# An antibody Fv against a GAD-related domain

The surface that the antibody covers on this GAD-related domain-containing protein, from Gammaproteobacteria, is built of helices, strands and connecting loops. Aromatic and aliphatic side chains lie there among polar groups.

Target sequence: MDEDFAFFLDNFGPAIERNLVPELSIARYKNKLPEQLLDYWSAYGWCGYAGGLLWTVNPHDYDHVLDQWLAATSIHKQDSYHVIARSAFGILYIWGENSGYCLTLNSYISR

Starting Fv: VH: QVQLQESGPGLVKPSETLSLTCSISGVSIGDGQWSWIRQSPGKGLEWIGYIFIFFLTNYNPSLKSRLTISVDTSKNQFSLKITSVTAADTAVYYCASDGPLFIFGFAYWGQGTPVTVSS VL: EIVLTQSPATLSVSPGGRASLSCRASQSIKDALSWYQQKPGQAPRLVIYGADDRSTDISPRFSGSRSGTDFNLTISRMQSGDFAVYFCQQSFRRPRTFGQGTKLEIK

This is the structural model for those sequences.
């Protein structure tokens, strides 16, 4: 068990409500998302952490929302972006492939 | 209003570990992305790395082998450890955040804490 | 890694004057460039992000622009509080990098 993953479980608790991640989804995001995140998908699926306060998600399910938000901003596709997590309060967490730059989006405000 | 405050020892001996903490107020640490940046006369401003949500870290490759950034959600804090320090690690250390409204810039900064590496 | 080269190293401007600071990227970074103001003993302050968008509470006297890999920060009608060191910073590709700074001083 790697040290980062052990620290994660100690701080956020066990995975809940796990959904299996198909191998095709792992392959789709290889070299686009952090390898560490893909390892957690393989081990625990798309699931809730911290008692359901934070959820890993299928990024494809959020492509439409993300595309609408990006079109409405001045940042226009400066990177390839993917939603990788959501909070229980409607915050979306977004990963940039090249920058490793993480963005947040409040989905209630953006619509 | 988001506020960030660095804390930790200002003096560290060579070969030992530099350890700093950033305390966050005005927002939950789970709702943001958190960076360490340092400033020295020799290298100017240097982005060290950041942590996003859990353990999704992104480190400056020049420091990666000596570097750990971690989160303590119960205290709403994140921390920096740099092992095996040398005089080149002497700098003012800042914690910083992009914030949701400033996608490509560090909108929030701590006041900075000077760290000297000296025998 | 992406190198940002700022020029000039020092720029002297009279109060009320106009300053133009340059930042050149070693490769395309699209619009992913920010400008920071830093006064002695203080943390940097975000002035411009996304090449030309002003940060919260920044005077319209500050404007940013881009031409290819060349970026400029322009400050009109210089006031005493504008004399500082200015840094550019890119967030297009890791590691995130800063320029070496331009010192803007009173003439």
């Amino acid at each position: 068990m790697d040290e980062d993953f052990a620290f994660f479980l100690d701080n956020f608790g066990p995975a809940i409500e796990r959904n299996l991640v198909p191998e095709l989804s792992i392959a789709r995001y290889k070299n686009k998302l952090p390898e560490q995140l893909l390892d957690y998908w393989s081990a625990y699926g798309w699931c809730g952490y911290a008692g359901g306060l934070l959820w890993t998600v299928n990024p494809h399910d959020y492509d439409h929302v993300l595309d609408q938000w990006l079109a409405a901003t001045s940042i226009h596709k400066q990177d390839s972006y993917h939603v990788i997590a959501r909070s229980a309060f409607g915050i979306l967490y977004i990963w940039g492939e090249n920058s490793g730059y993480c963005l947040t989006l409040n989905s209630y405000i953006s619509r | 209003q988001v506020q960030l405050q660095e804390s930790g020892p200002g003096l560290v001996k060579p070969s030992e570990t530099l350890s700093l903490t950033c305390s966050i107020s005005g927002v939950s640490i789970g709702d943001g992305q958190w960076s360490w940046i340092r400033q020295s006369p020799g290298k100017g401003l240097e982005w060290i790395g950041y942590i996003f949500i859990f353990f999704l870290t992104n480190y400056n490759p020049s420091l990666k082998s000596r570097l750990t950034i971690s989160v303590d959600t119960s205290k709403n804090q994140f921390s920096l450890k740099i092992t095996s320090v040398t005089a080149a690690d002497t700098a003012v250390y800042y914690c910083a955040s992009d914030g949701p409204l400033f996608i490509f810039g560090f909108a929030y900064w701590g006041q900075g804490t000077p760290v000297t590496v000296s025998s | 890694e992406i190198v940002l080269t700022q020029s000039p190293a020092t720029l002297s401007v009279s109060p009320g004057g106009r300053a133009s600071l340059s930042c050149r990227a070693s490769q395309s970074i699209k619009d992913a460039l920010s400008w920071y103001q830093q006064k002695p003993g203080q943390a940097p302050r975000l002035v411009i992000y996304g090449a030309d968008d002003r940060s919260t509470d920044i005077s319209p006297r500050f404007s940013g622009s881009r031409s290819g890999t060349d970026f400029n920060l322009t400050i009109s009608r210089m006031q005493s509080g504008d004399f500082a060191v200015y840094f550019c910073q890119q967030s297009f590709r890791r590691p995130r990098t800063f320029g070496q700074g331009t010192k803007l001083e009173i003439k």

Numbering is sequential along each chain, rather than following an antibody scheme. Each mutant is compared with the working design, the best so far. All structures and binding effects are computed estimates that experiments would have to confirm.

## Heavy-chain F55D and light-chain D53T

This mutant ranks lower and is dropped. Heavy-chain F55, in CDR-H2, originally rests against target F5 and F8, while light-chain D53, in CDR-L2, only grazes target S74. The mutant has no reliable pose. A carboxylate beside aromatic rings may be costly to desolvate, but neither swap is tested alone.

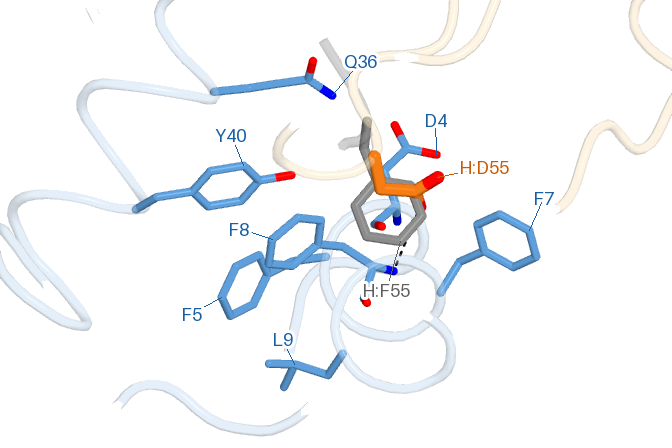
Heavy-chain F55D near target F5, F7 and F8, with the old side chain gray, the new one orange and target residues blue. Each close-up shows one of several predicted models, with close polar atoms joined by dashes; the discussion ignores those that don't recur across predictions.

## Heavy-chain G99D and light-chain A32M

Predicted binding is much stronger, and both swaps enter the working design. In CDR-L1, the alanine's backbone hydrogen bond to target Q78 gives way to methionine packing against target Q78 and Y101, plausibly through its longer reach. Heavy-chain position 99, in CDR-H3, makes no lasting contact either way. The pose also shifts, rearranging CDR-H2 contacts, so credit cannot be assigned.

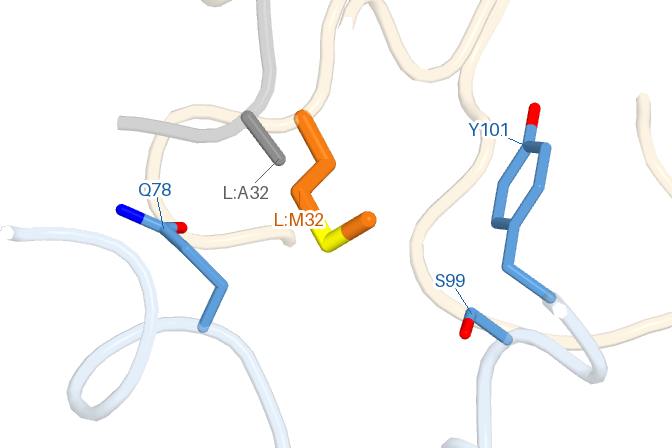
Light-chain A32M with target Q78, S99 and Y101.

## Heavy-chain G30M and light-chain F92S

The pair ranks higher and is carried forward. In CDR-H1, methionine reaches target F12, where glycine had no steady partner, and may usefully cover the ring. In CDR-L3, serine keeps the phenylalanine's backbone-to-backbone hydrogen bond with target S99, which needs no aromatic side chain. Their separate contributions are unknown.

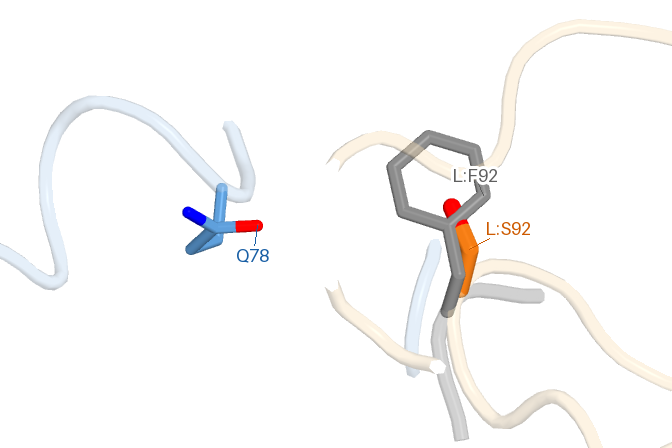
Light-chain F92S near target Q78.

## Heavy-chain F54L

Predicted binding is about the same, so the working design stands. This CDR-H2 phenylalanine lies against target F8, L54, T56 and A85. Leucine keeps F8 and L54, trading the others for target Y49 and a hydrogen bond from its backbone to target Y40. The pocket appears to accept either hydrophobic shape.

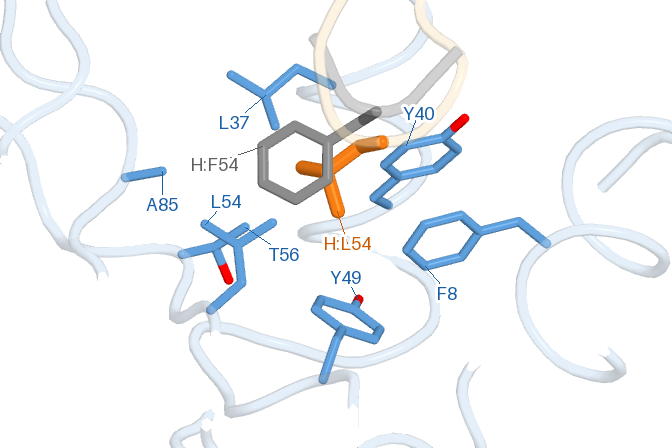
Heavy-chain F54L among target F8, Y40, Y49 and L54.

## Heavy-chain G105N

The mutant ranks lower, and glycine stays. Its backbone, in CDR-H3, hydrogen-bonds to target Y101, which asparagine merely brushes. Light-chain M32 also loses its packing on that tyrosine. Glycine may allow a loop conformation that a side chain disturbs.

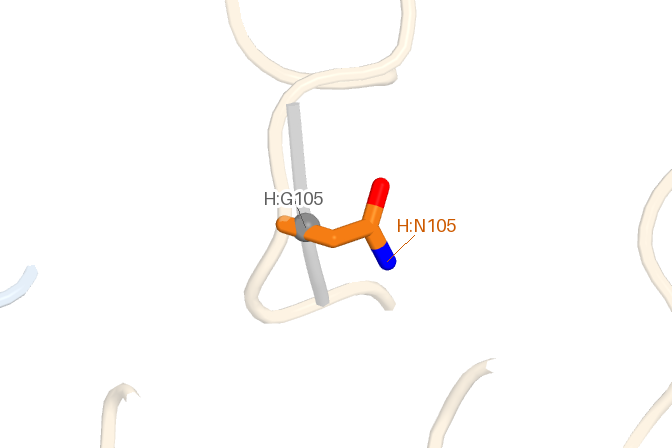
Heavy-chain G105N, with the old binder laid onto the new pose and no target residue close enough to draw.

## Heavy-chain P100N

Here predicted binding is stronger, and the working design takes the swap. The CDR-H3 proline scarcely meets target C102 and L103. Asparagine packs against target T104 and hydrogen-bonds to both its backbone and its side chain. An amide can donate and accept hydrogen bonds, which probably suits this strand and outweighs packing lost elsewhere.

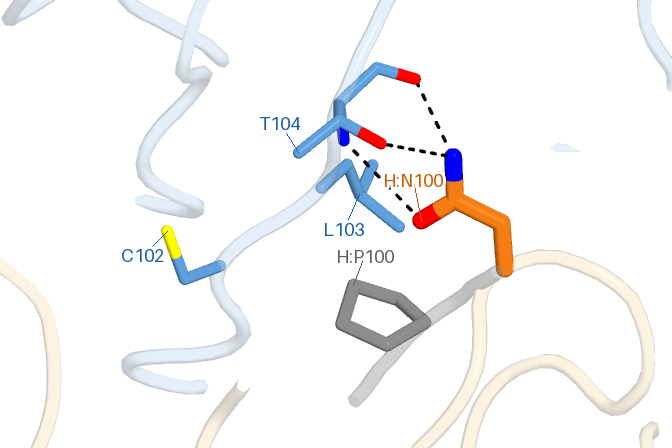
Heavy-chain P100N with target C102, L103 and T104, the old binder laid onto the new pose.

## Heavy-chain L56T

Predicted binding is far weaker, and leucine is retained. From CDR-H2 it packs along the target helix bearing Q36, L37 and Y40, whereas threonine only skims target D4. The pose moves, and heavy-chain T57 loses its backbone hydrogen bond to target Q36. The shorter, more polar side chain seems unable to hold this helix.

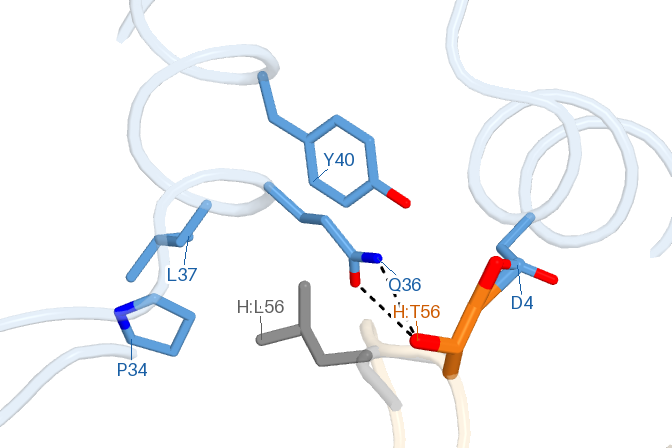
Heavy-chain L56T with target D4, Q36, L37 and Y40.

## Heavy-chain M30I/N100P

This combination ranks lower and is set aside. In CDR-H1, isoleucine packs on target F12 as methionine does. Restoring proline in CDR-H3 removes the hydrogen bonds and packing at target T104. That is the likelier cause, since the opposite swap helped on its own.

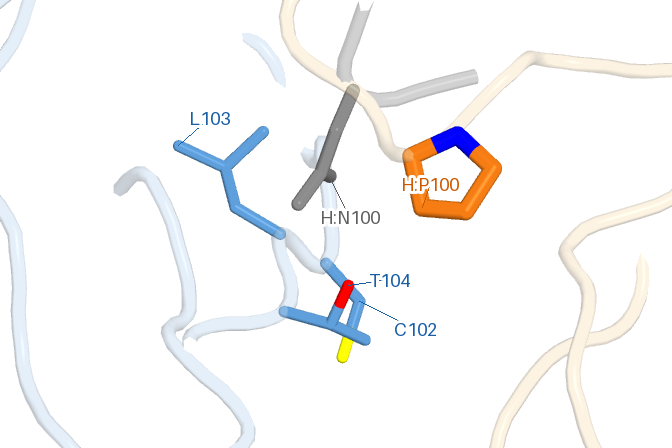
Heavy-chain N100P beside target C102, L103 and T104.

## Heavy-chain I53V/F54E/I103Y

The mutant ranks far lower and is discarded. In the working design, CDR-H2 I53 touches target L54 and Y93, heavy-chain F54 fills its largely hydrophobic pocket, and CDR-H3 I103 meets target I75. No dependable pose emerges after the swaps. Burying glutamate where phenylalanine and leucine both fit is a plausible penalty, though the smaller valine and bulkier tyrosine may contribute.

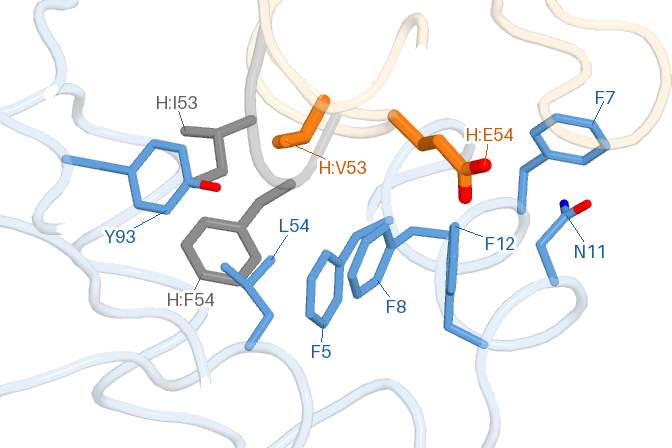
Heavy-chain F54E and I53V near target F8, F12, L54 and Y93, with the mutant laid onto the earlier pose.

## Light-chain D31Y/S92Y

With these swaps predicted binding is much weaker, and neither is kept. The CDR-L1 aspartate packs against target Q78 and hydrogen-bonds to it through side chain and backbone; tyrosine preserves only the backbone bond. In CDR-L3, the bond to target S99 survives. Heavy-chain N100 also loses part of its hold on target T104, suggesting that the added bulk disturbs distant contacts.

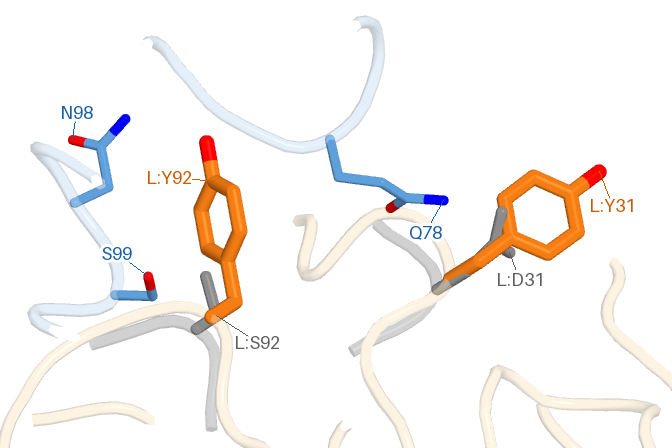
Light-chain S92Y and D31Y with target Q78, N98 and S99.

## Heavy-chain F54L in the current background

The ranking is essentially unchanged, and phenylalanine remains. Leucine keeps target F8, Y40, Y49 and L54, gives up F5, T56 and A85, and adds a bond from its backbone to Y40. Covering the pocket's nonpolar core seems sufficient.

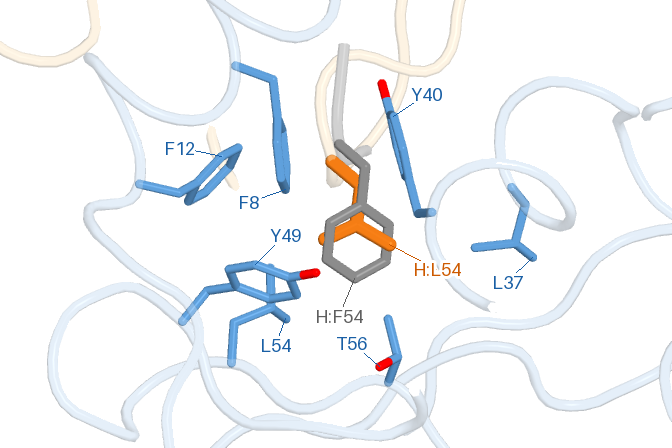
Heavy-chain F54L with target F8, Y40, Y49, L54 and T56.

## Heavy-chain F52W/F104L

This pair ranks much lower, leaving the working design unaltered. In CDR-H2, tryptophan adds target I84 and Y93 to the existing W95 and C102 contacts. In CDR-H3, leucine still packs on target Y101 but loses the backbone bond to it, along with packing on target I75 and Q78. Heavy-chain N100 also lets go of target T104. Either crowding by tryptophan or leucine's shorter reach could be responsible.

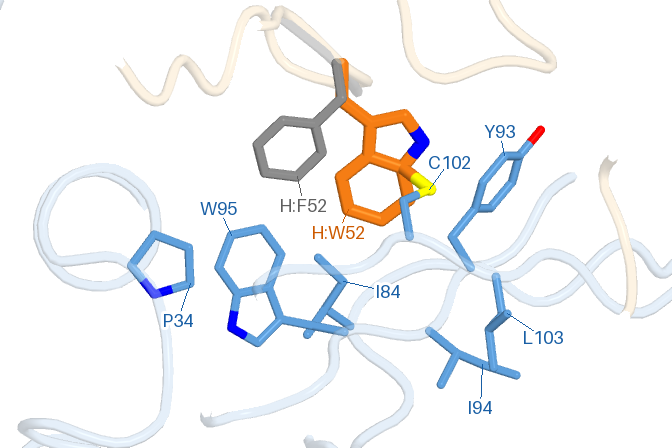
Heavy-chain F52W among target I84, Y93, W95 and C102.

## Heavy-chain F52M/F55G and light-chain S91A

Predicted binding is stronger, and all three swaps are adopted. In CDR-H2, methionine preserves packing on target W95 and C102, while glycine surrenders close contact with target D4, F7, F8 and F12. The CDR-L3 residue only grazes target S99 before and after. These contacts do not explain the gain; extra flexibility may help CDR-H2 settle. The ring at heavy-chain 55 is dispensable in this combination.

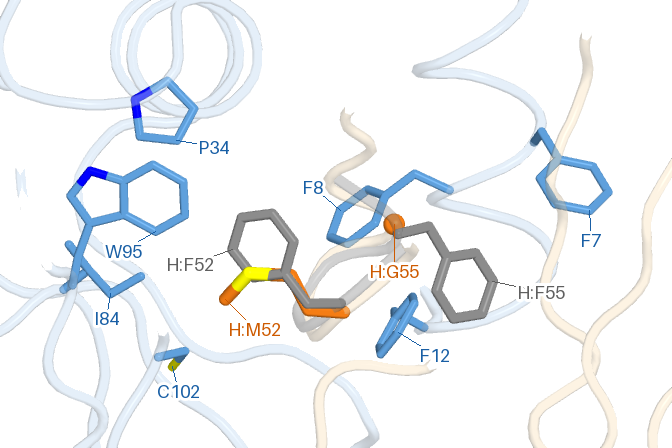
Heavy-chain F55G and F52M near target F7, F8, F12, W95 and C102.

## Heavy-chain D31L and light-chain R93N

The mutant ranks lower and is not pursued. The CDR-H1 aspartate hydrogen-bonds to target Y93, which leucine's nonpolar side chain cannot do. The CDR-L3 arginine packs against target N98, which the shorter asparagine hardly reaches. Either loss could matter.

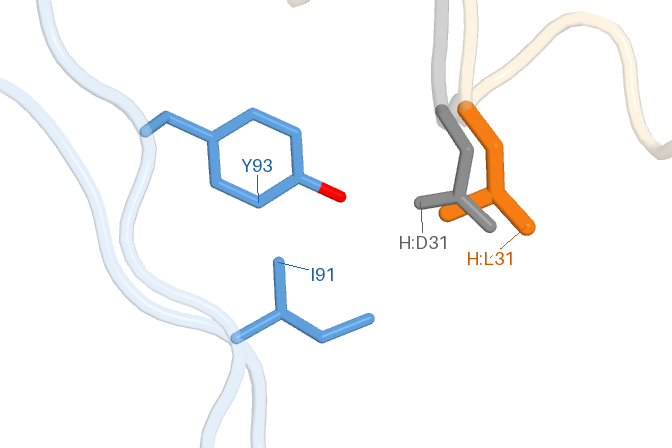
Heavy-chain D31L beside target I91 and Y93.

## Heavy-chain F54L and light-chain R93N

Predicted binding is weaker, so both swaps are left out. Leucine keeps the CDR-H2 pocket contacts except target A85, while asparagine again loses the packing on target N98. Because heavy-chain F54L was neutral in earlier backgrounds, suspicion falls on light-chain R93N, although it is never tested alone.

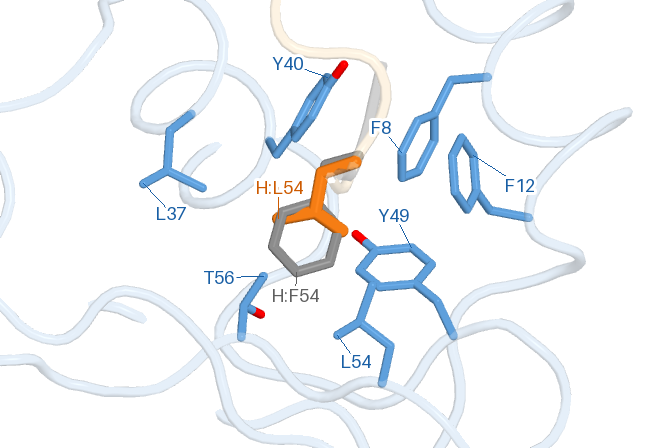
Heavy-chain F54L surrounded by target F8, Y40, Y49, L54 and T56.

## The resulting design

The best design carries heavy-chain G30M/F52M/F55G/G99D/P100N and light-chain A32M/S91A/F92S. It ranks far higher than the start, and its interface is predicted with confidence.

Final Fv: VH: QVQLQESGPGLVKPSETLSLTCSISGVSIMDGQWSWIRQSPGKGLEWIGYIMIFGLTNYNPSLKSRLTISVDTSKNQFSLKITSVTAADTAVYYCASDDNLFIFGFAYWGQGTPVTVSS VL: EIVLTQSPATLSVSPGGRASLSCRASQSIKDMLSWYQQKPGQAPRLVIYGADDRSTDISPRFSGSRSGTDFNLTISRMQSGDFAVYFCQQASRRPRTFGQGTKLEIK

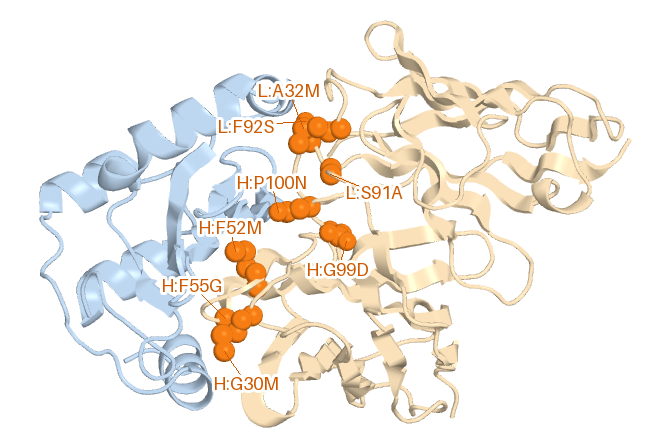
The whole final complex, with the target pale blue, the binder pale orange and side chains that differ from the start as orange spheres.

## What this target wants

The predictions favor a hydrophobic CDR-H2: phenylalanine or leucine at heavy-chain 54 in the pocket around target F8, Y49 and L54, and leucine at heavy-chain 56 against target Q36 and L37. In CDR-H3, they favor asparagine at heavy-chain 100 to bond with target T104, and glycine at heavy-chain 105.

Evidence from combined swaps is less certain. It supports heavy-chain M30 on target F12, heavy-chain M52 on target W95, and heavy-chain F104 and light-chain M32 around target Q78. It also favors keeping heavy-chain D31 and light-chain D31 as hydrogen-bond partners for target Y93 and Q78 respectively, and the long light-chain R93 beside target N98.

On the same evidence, avoid acidic residues at heavy-chain 54 and 55, and added bulk at heavy-chain 52 or light-chain 31 and 92. A larger side chain can touch more of the target and still accompany weaker predicted binding.